# Designing a nanobody against an actinomycete oxidoreductase

The target, an oxidoreductase from Actinomycetes: MSVDPRRLRTCLGHFATGVTVVTCDAGGVPHGATVNAFTAVSLDPALVLVSLHRDSKAARHLGGRPFTVNVLHEAQHDLALHFAGRAPTPATPHWESSAPGLAPRLAGSLATLACSPWAEYDGGDHVLFLGRVEEFAHRADADPLVFHQGGFRALA

The starting nanobody: QVQLVESGGGLVQPGGSLRLSCAASGFTLSDYYTSWVRQAPGEGFEWVSSISTDGYTIDGDSAKGRFTTSRDDAKNTLYLQMSNLQPEDTGVYYCATLDWNFFSFEYSSWGQGTQVTVSS

Predicted complex (target, then binder):
């Protein structure tokens, strides 16, 4: 019996996560994709991981390139919707530069982790992109945007 | 084949109420994070409210205390119950679905919108 993807998504949705936008620069044009498949990997070296579908525009842009992980706060729901697709959205992203050679970041993010490429691994229909954290920043004055049981939520 | 159709808009006086509907066909609406967004004349889009696959709702600042989002799974329809409407609520209201495909998010469908006009 094969695994039913809808039932699997329901099961996985019980694991509450933050929400990120993974950003990169492709040919001088900033791109971003909303992702909750993010994890810390290592402190020495400082590594994080994002998992992206092989056929996604984000995966094509990230291959061998720097990327920034932007952890969203609860008031950035509009930004999460914006980078989830090209449909009508309420947000206008405000881009900020990182150090030369690193991917741009989104202003006002709860945290940013600007990464150089470390490794890519086969994840089935996804690619696991590891990045070495070169710069990071965070703020203490907001709560995270949460994803739980098929939807975005505020921390209760 | 996949379609979202908004309805229930119209002209209403300030303080009035309207119930918007978004009927889905060709897919199961409750499989998706679904949102109401609106656009006032000459303005950008504003997120109004959303409902998760398990039925949990969250509201944008403009909707809190006045609008209620619900979903009828048997009718495959999303609703927005709006009360105490003000002229600032005038605009075209759209519903949109968001596909969470394990680790990333993409909008998968948009409706054509329904016009709400609040004036005396």
């Amino acid at each position: 019996m094969s695994v039913d993807p809808r039932r699997l998504r329901t099961c996985l949705g019980h694991f509450a996560t933050g929400v990120t936008v993974v950003t990169c620069d492709a040919g001088g044009v900033p791109h971003g994709a909303t992702v909750n498949a993010f994890t810390a990997v290592s402190l020495d070296p400082a590594l994080v991981l994002v998992s992206l579908h092989r056929d996604s525009k984000a995966a094509r842009h990230l291959g061998g390139r720097p990327f920034t992980v932007n952890v969203l706060h609860e008031a950035q729901h509009d930004l999460a919707l914006h980078f989830a697709g090209r449909a009508p959205t309420p947000a206008t992203p405000h881009w900020e530069s990182s150090a030369p050679g690193l991917a741009p970041r989104l202003a006002g993010s709860l945290a940013t982790l600007a990464c150089s490429p470390w490794a890519e691994y086969d994840g089935g229909d996804h690619v696991l992109f590891l990045g070495r954290v070169e710069e990071f920043a965070h703020r203490a004055d907001a709560d995270p945007l949460v994803f739980h049981q098929g939807g975005f939520r505020a921390l209760a | 084949q996949v379609q979202l159709v908004e309805s229930g808009g119209g002209l209403v006086q300030p303080g009035g109420s309207l119930r918007l509907s978004c009927a889905a066909s060709g897919f199961t609406l409750s499989d998706y994070y679904t949102s109401w967004v609106r656009q006032a004349p000459g303005e950008g889009f504003e997120w109004v409210s959303s409902i998760s696959t398990d039925g949990y709702t969250i509201d944008g600042d403009s909707a809190k205390g006045r609008f209620t989002t619900s979903r009828d799974d048997a009718k495959n329809t999303l609703y927005l119950q709006m009360s105490n409407l003000q002229p600032e609520d005038t605009g075209v209201y759209y519903c949109a679905t968001l596909d969470w495909n394990f680790f990333s998010f993409e909008y998968s469908s948009w409706g054509q919108g329904t016009q709400v006009t609040v004036s005396s």

Residues are numbered sequentially along each chain, not by an antibody scheme. All structures and mutational effects here come from computation, not from experiment.

The target site includes a helix bearing Arg6, Arg9 and Leu12, a stretch from Thr34 to Asn36 with accessible backbone groups, a helical region from His77 to Ala84, and a segment bearing Phe147, Phe152 and Arg153. The nanobody's third binding loop, CDR3, reaches all of these, supported by CDR1, CDR2 and the framework. Each mutant is made from, and compared with, the best design so far, called the parent.

## 1. Y56G

Y56G, in CDR2, is predicted to impair binding. The parent's Tyr56 lies against target Arg153, a common pairing of an aromatic ring with arginine. Glycine has no side chain to keep that contact, and nearby binder Asp54 also loses touch with target Gln149. These losses probably explain the result, and the parent is kept.

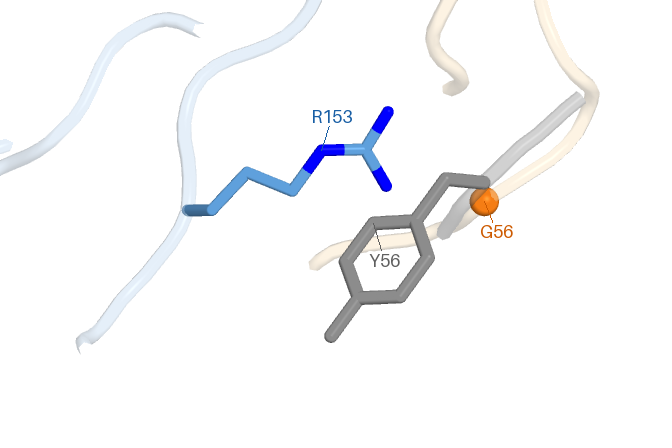
Y56G beside target Arg153, with the old side chain in gray, the new residue in orange and the target in blue. Dashes in these pictures mark polar contacts in a single prediction; the text counts only contacts that most of the models share.

## 2. Y56W and S104Y

Combining Y56W in CDR2 with S104Y in CDR3 is predicted to impair binding greatly. In the parent, Tyr56 meets target Arg153, while Ser104 only grazes target Thr34, Val35 and Asn36. Both mutations add bulk, so crowding is plausible, but the mutant cannot be placed reliably enough to tell. Neither is retained.

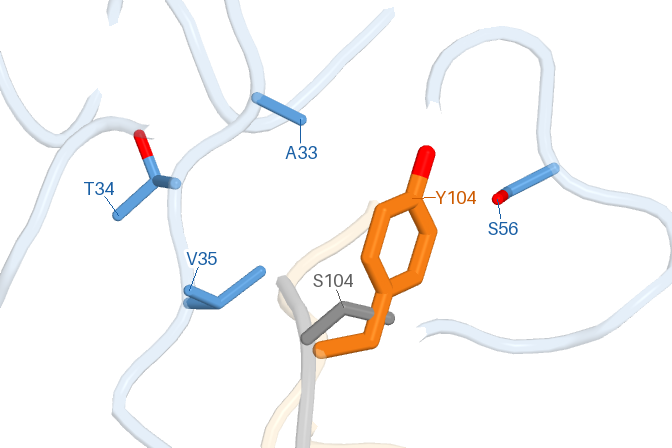
S104Y with target Ala33, Thr34, Val35 and Ser56.

## 3. Y33E and F103Y

Y33E in CDR1 and F103Y in CDR3 are together predicted to impair binding severely, and are discarded. The parent's Tyr33 hydrogen-bonds to target His77 and rests against Gly151 and Phe152; its Phe103 contacts target Ala37 and His126. Trading a ring for a charge beside Phe152 could be costly, though without a dependable mutant complex the added hydroxyl at 103 cannot be ruled out.

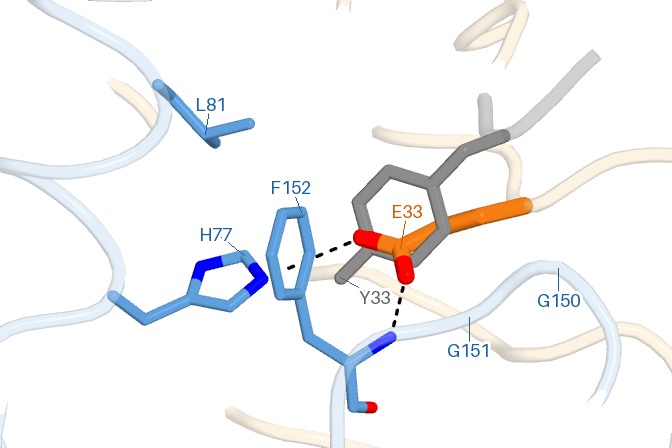
Y33E with target His77, Leu81, Gly151 and Phe152.

## 4. Y33F and F102Y

The pair Y33F and F102Y is predicted to impair binding, so the parent stays. The nanobody shifts on the target. Its Phe33, lacking the hydroxyl that bonded to target His77, now meets target Arg9, Gln149 and Gly150. CDR3 residue 102 leaves target Leu8, Arg9 and Leu12 for His126. Either mutation might drive the shift.

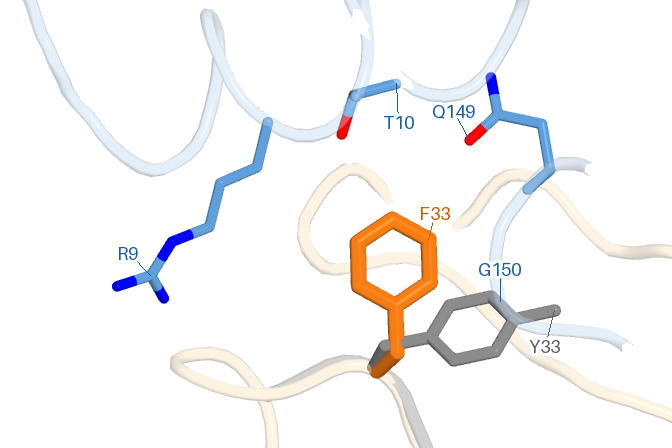
Y33F near target Arg9, Thr10, Gln149 and Gly150, with the old binder overlaid on the new pose.

## 5. D31N and Y32Q

Two neighbouring CDR1 mutations, D31N and Y32Q, are predicted to impair binding sharply. Both original residues hold target Arg6, Asp31 by a salt bridge and Tyr32 by a hydrogen bond. Neutral amides cannot supply the charge pairing, which may be why no convincing binding mode emerges. The parent is unchanged.

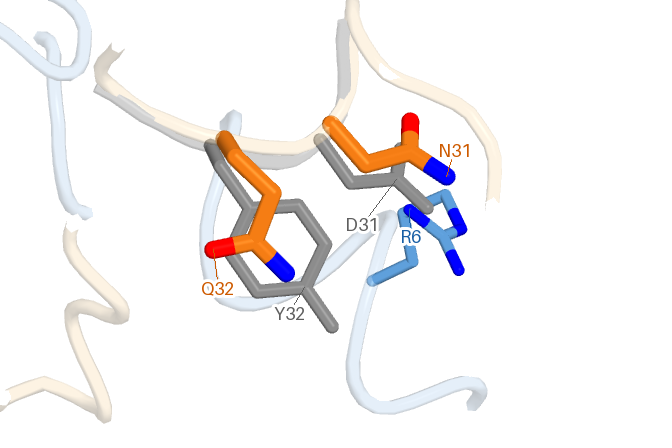
D31N and Y32Q beside target Arg6.

## 6. L98F and F105P

In CDR3, L98F with F105P is predicted to impair binding greatly, and both are dropped. The parent's Leu98 and Phe105 both touch target Phe152, and Phe105 also forms a main-chain hydrogen bond with target Thr34. Proline lacks an amide hydrogen and restricts the backbone, while a ring at 98 may crowd the site. Both explanations are tentative because the mutant's placement is uncertain.

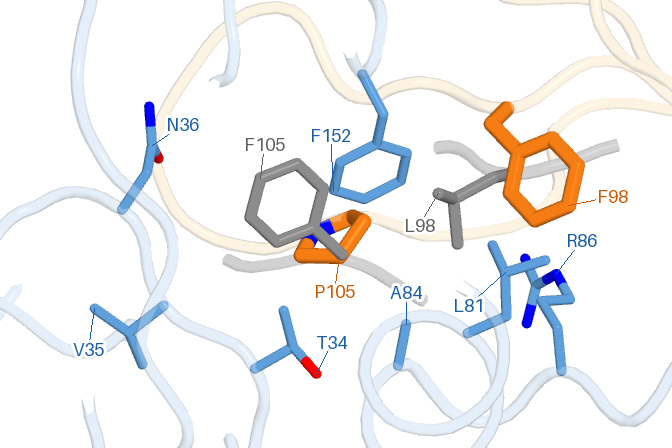
F105P and L98F with target Thr34, Val35, Leu81 and Phe152.

## 7. Y56M and F103I

Y56M plus F103I is predicted to impair binding strongly. The mutant gives up the CDR2 ring that meets target Arg153 and the CDR3 ring that meets target Ala37 and His126. Flat side chains may suit these surfaces better than aliphatic ones, but there is no trustworthy structure to confirm it. The parent stands.

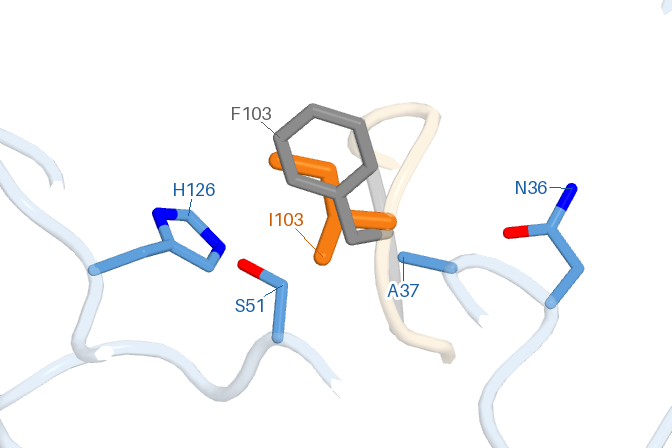
F103I with target Asn36, Ala37, Ser51 and His126.

## 8. Y33T and F105Y

Together, Y33T and F105Y are predicted to impair binding severely, and neither is kept. Threonine is probably too short to reproduce binder Tyr33's contacts with target His77 and Phe152. Tyrosine at 105 brings a hydroxyl toward the nonpolar target residues Val35, Phe147 and Phe152. Either could matter, and the mutant has no well-defined position on the target.

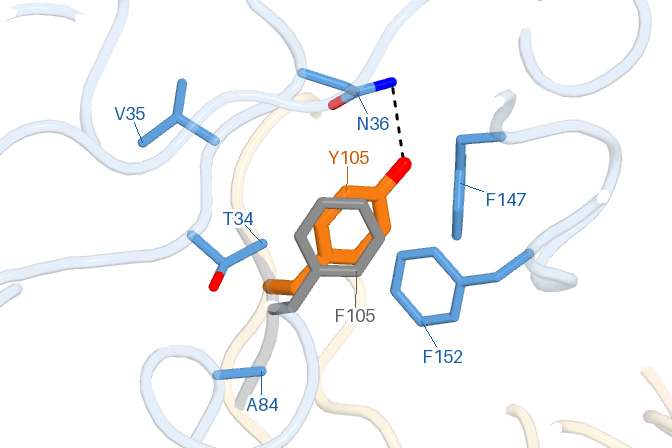
F105Y with target Thr34, Val35, Phe147 and Phe152.

## 9. I58L

I58L, in CDR2, is predicted to improve binding. Leucine touches the same target residues as isoleucine, His77 and Phe152. Elsewhere, binder Val37 gains target Pro88, while binder Phe105 and Glu106 lose their interactions with target Ala84. The different branching may fit better, but the contacts do not clearly explain the gain. This mutant becomes the parent.

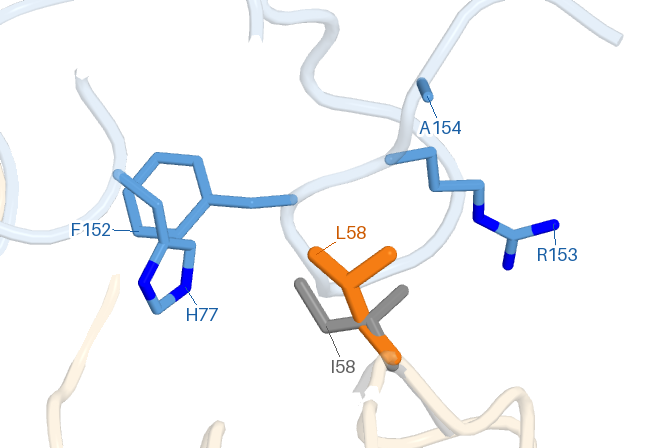
I58L with target His77, Phe152, Arg153 and Ala154.

## 10. F102H and F105I

The CDR3 mutations F102H and F105I are jointly predicted to improve binding. In the current parent, Phe102 lies against target Arg9 and His126; histidine instead meets target His53 while keeping a backbone hydrogen bond to His126.

Binder Ile105 preserves the main-chain bond to target Thr34 and the contacts with Val35, Phe147 and Phe152, and exchanges Asn36 for Val19. A branched aliphatic group seems compatible with this hydrophobic patch, although the credit cannot be divided between the mutations. Both pass into the new parent.

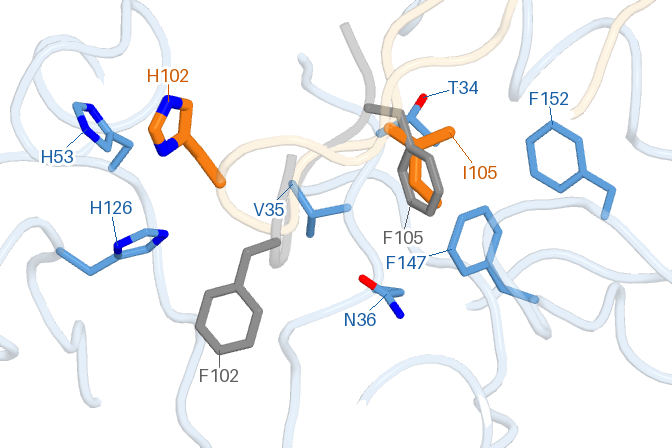
F105I and F102H with target Thr34, Val35, His53, His126, Phe147 and Phe152.

## 11. D54R

Reversing a CDR2 charge with D54R is predicted to impair binding. The parent's Asp54 forms a salt bridge with target Arg153, whereas arginine finds no lasting contact. The likely cause is that an attraction has been replaced by two positive charges close together. Aspartate stays.

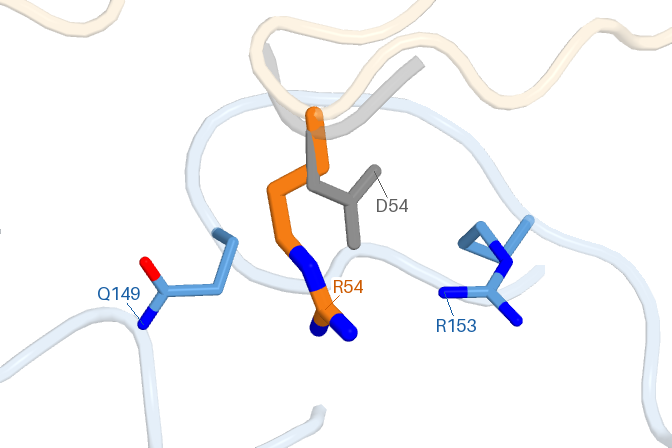
D54R beside target Gln149 and Arg153.

## 12. S52G and S104E

S52G in CDR2, paired with S104E in CDR3, is predicted to improve binding. Both serines are marginal in the parent: Ser52 brushes target Arg153, and Ser104 brushes target Thr34 and Val35. In the mutant, Gly52 makes no stable contact, while Glu104 settles against target Val35 and Ile105 loses target Val19. Glutamate's methylene groups may add useful contact, or glycine may relax CDR2. Both mutations are carried forward.

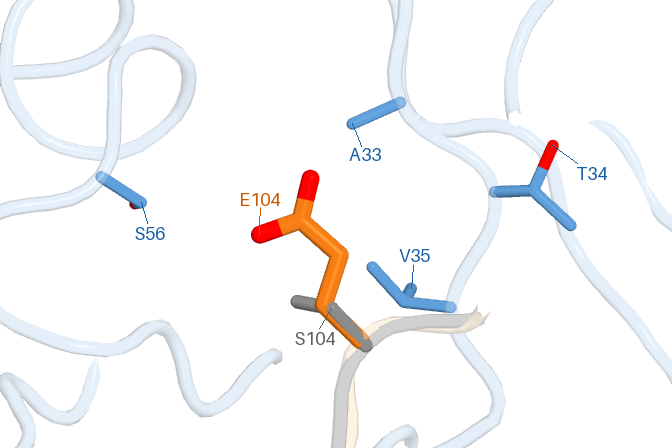
S104E with target Ala33, Thr34, Val35 and Ser56.

## 13. Y33L and E106T

Introducing Y33L in CDR1 and E106T in CDR3 is predicted to impair binding greatly. Binder Leu33 keeps target Phe152 but loses Gly151, while binder Thr106 makes firmer contact with target Ala84 than glutamate does. In addition, binder Leu98 moves from target Phe152 to Leu81, and binder Trp100 loses target Leu12. Removing the ring may unsettle its neighbours, though its effect is not isolated. The parent is kept.

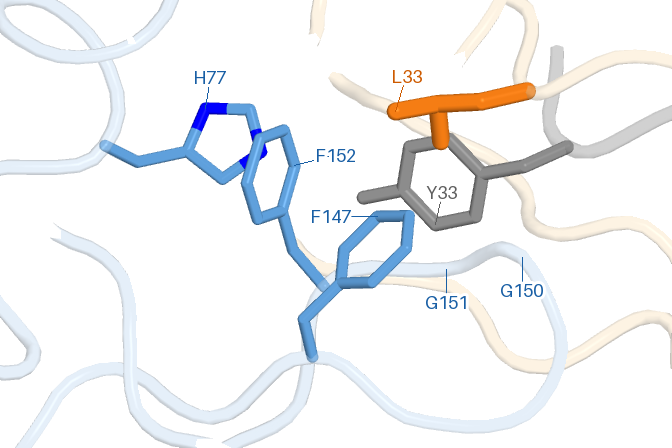
Y33L with target His77, Phe147, Gly151 and Phe152.

## 14. T53I and W100N

T53I in CDR2 with W100N in CDR3 is predicted to leave binding about the same. Binder residue 53 only skims target Gln149 in either form. Binder Asn100 retains tryptophan's hydrogen bond to target Asn36 and its contact with Phe147, but loses Arg9, Leu12 and Gly13. New interactions may compensate, including a hydrogen bond from binder Glu104 to target Ser56. With no clear gain, the parent remains.

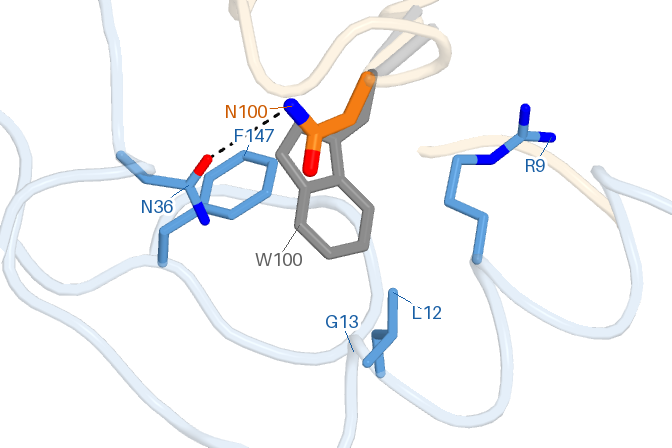
W100N with target Arg9, Leu12, Gly13, Asn36 and Phe147.

## 15. L58I and I105V

The reversion L58I, combined with I105V, is predicted to impair binding. Binder residue 58 stays on target Arg153 but trades Phe152 for Ala154. The shorter Val105 keeps the main-chain bond to target Thr34 yet no longer reaches Val35. Each position thus gives up a hydrophobic partner, which may explain the result, and neither mutation is adopted.

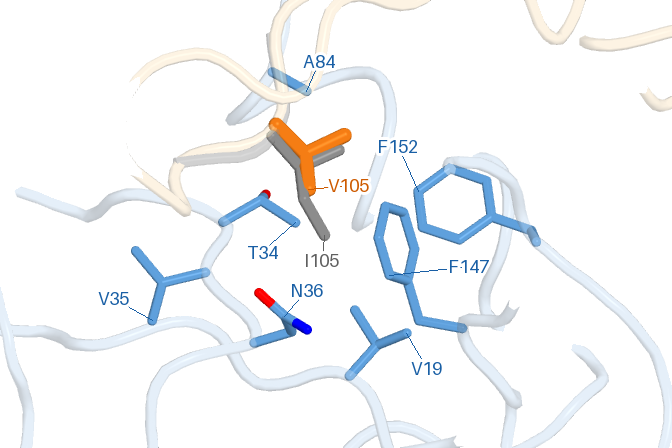
I105V with target Val19, Thr34, Val35, Phe147 and Phe152.

## 16. S50D and Y107F

S50D in CDR2 and Y107F in CDR3 are predicted to impair binding as a pair. Binder Asp50 hydrogen-bonds to target His77, which serine hardly reaches. Binder Phe107 keeps tyrosine's contact with target Leu81 and its backbone bond to Ala84, and now also rests against Ala84. However, binder Val37 and Trp110 both lose target Leu81. Those losses, or the cost of partly burying a charge, may outweigh the gains. The parent is retained.

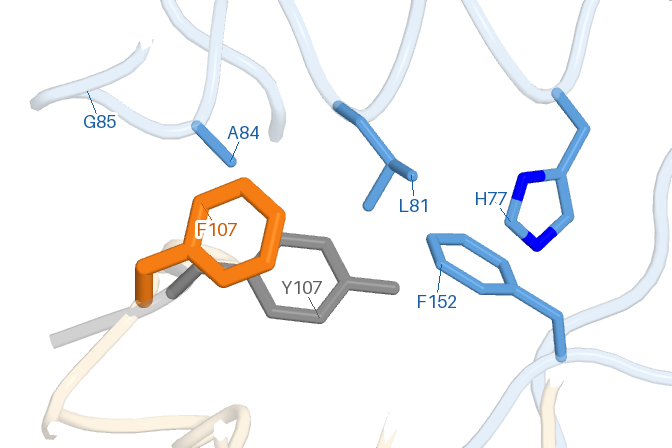
Y107F with target His77, Leu81, Ala84 and Gly85.

## What the predictions favor

The best design is mutant 12, which carries S52G, I58L, F102H, S104E and F105I. Its interface is modelled with confidence, and it is predicted to bind far better than the starting nanobody.

Its sequence: QVQLVESGGGLVQPGGSLRLSCAASGFTLSDYYTSWVRQAPGEGFEWVSSIGTDGYTLDGDSAKGRFTTSRDDAKNTLYLQMSNLQPEDTGVYYCATLDWNHFEIEYSSWGQGTQVTVSS

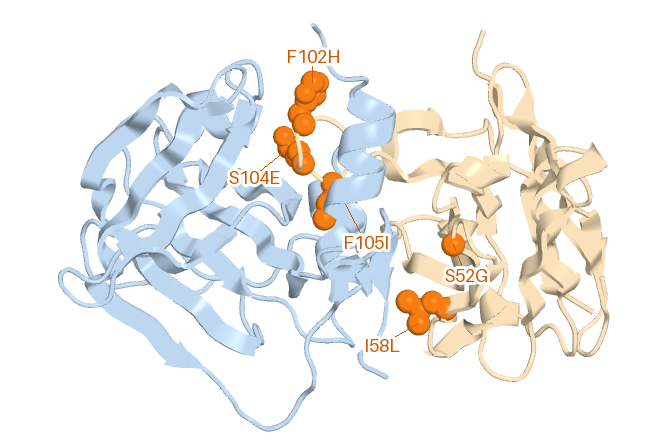
The final complex, with the target in pale blue, the binder in pale orange and the side chains that differ from the start as orange spheres.

The predictions favor a binder that covers the target's hydrophobic Val35, Phe147 and Phe152 while pairing with its backbone. Binder position 105 does both, and isoleucine serves well there. Binder Tyr33, Leu58 and Leu98 gather around target Phe152, with leucine preferred to isoleucine at 58. Binder Tyr107 bonds to the backbone of target Ala84 and joins framework Val37, Phe45 and Trp110 around target Leu81.

The target's arginines favor acidic partners: binder Asp31 for Arg6, and binder Asp54, supported by the Tyr56 ring, for Arg153. In CDR3, His102 and Glu104 each belong to a favorable pair of mutations, and Phe103 lies against target Leu12 and His126. Position 100 may not need a large ring, since asparagine, alongside T53I, keeps the bond to target Asn36 with little predicted change in binding.

The clearest things to avoid are a positive charge at binder position 54 and removal of the side chain at 56. Paired mutations argue more tentatively against replacing Tyr33 or Phe103, removing the CDR1 partners of target Arg6, placing a bulky ring at 104, or using proline, tyrosine or valine at 105.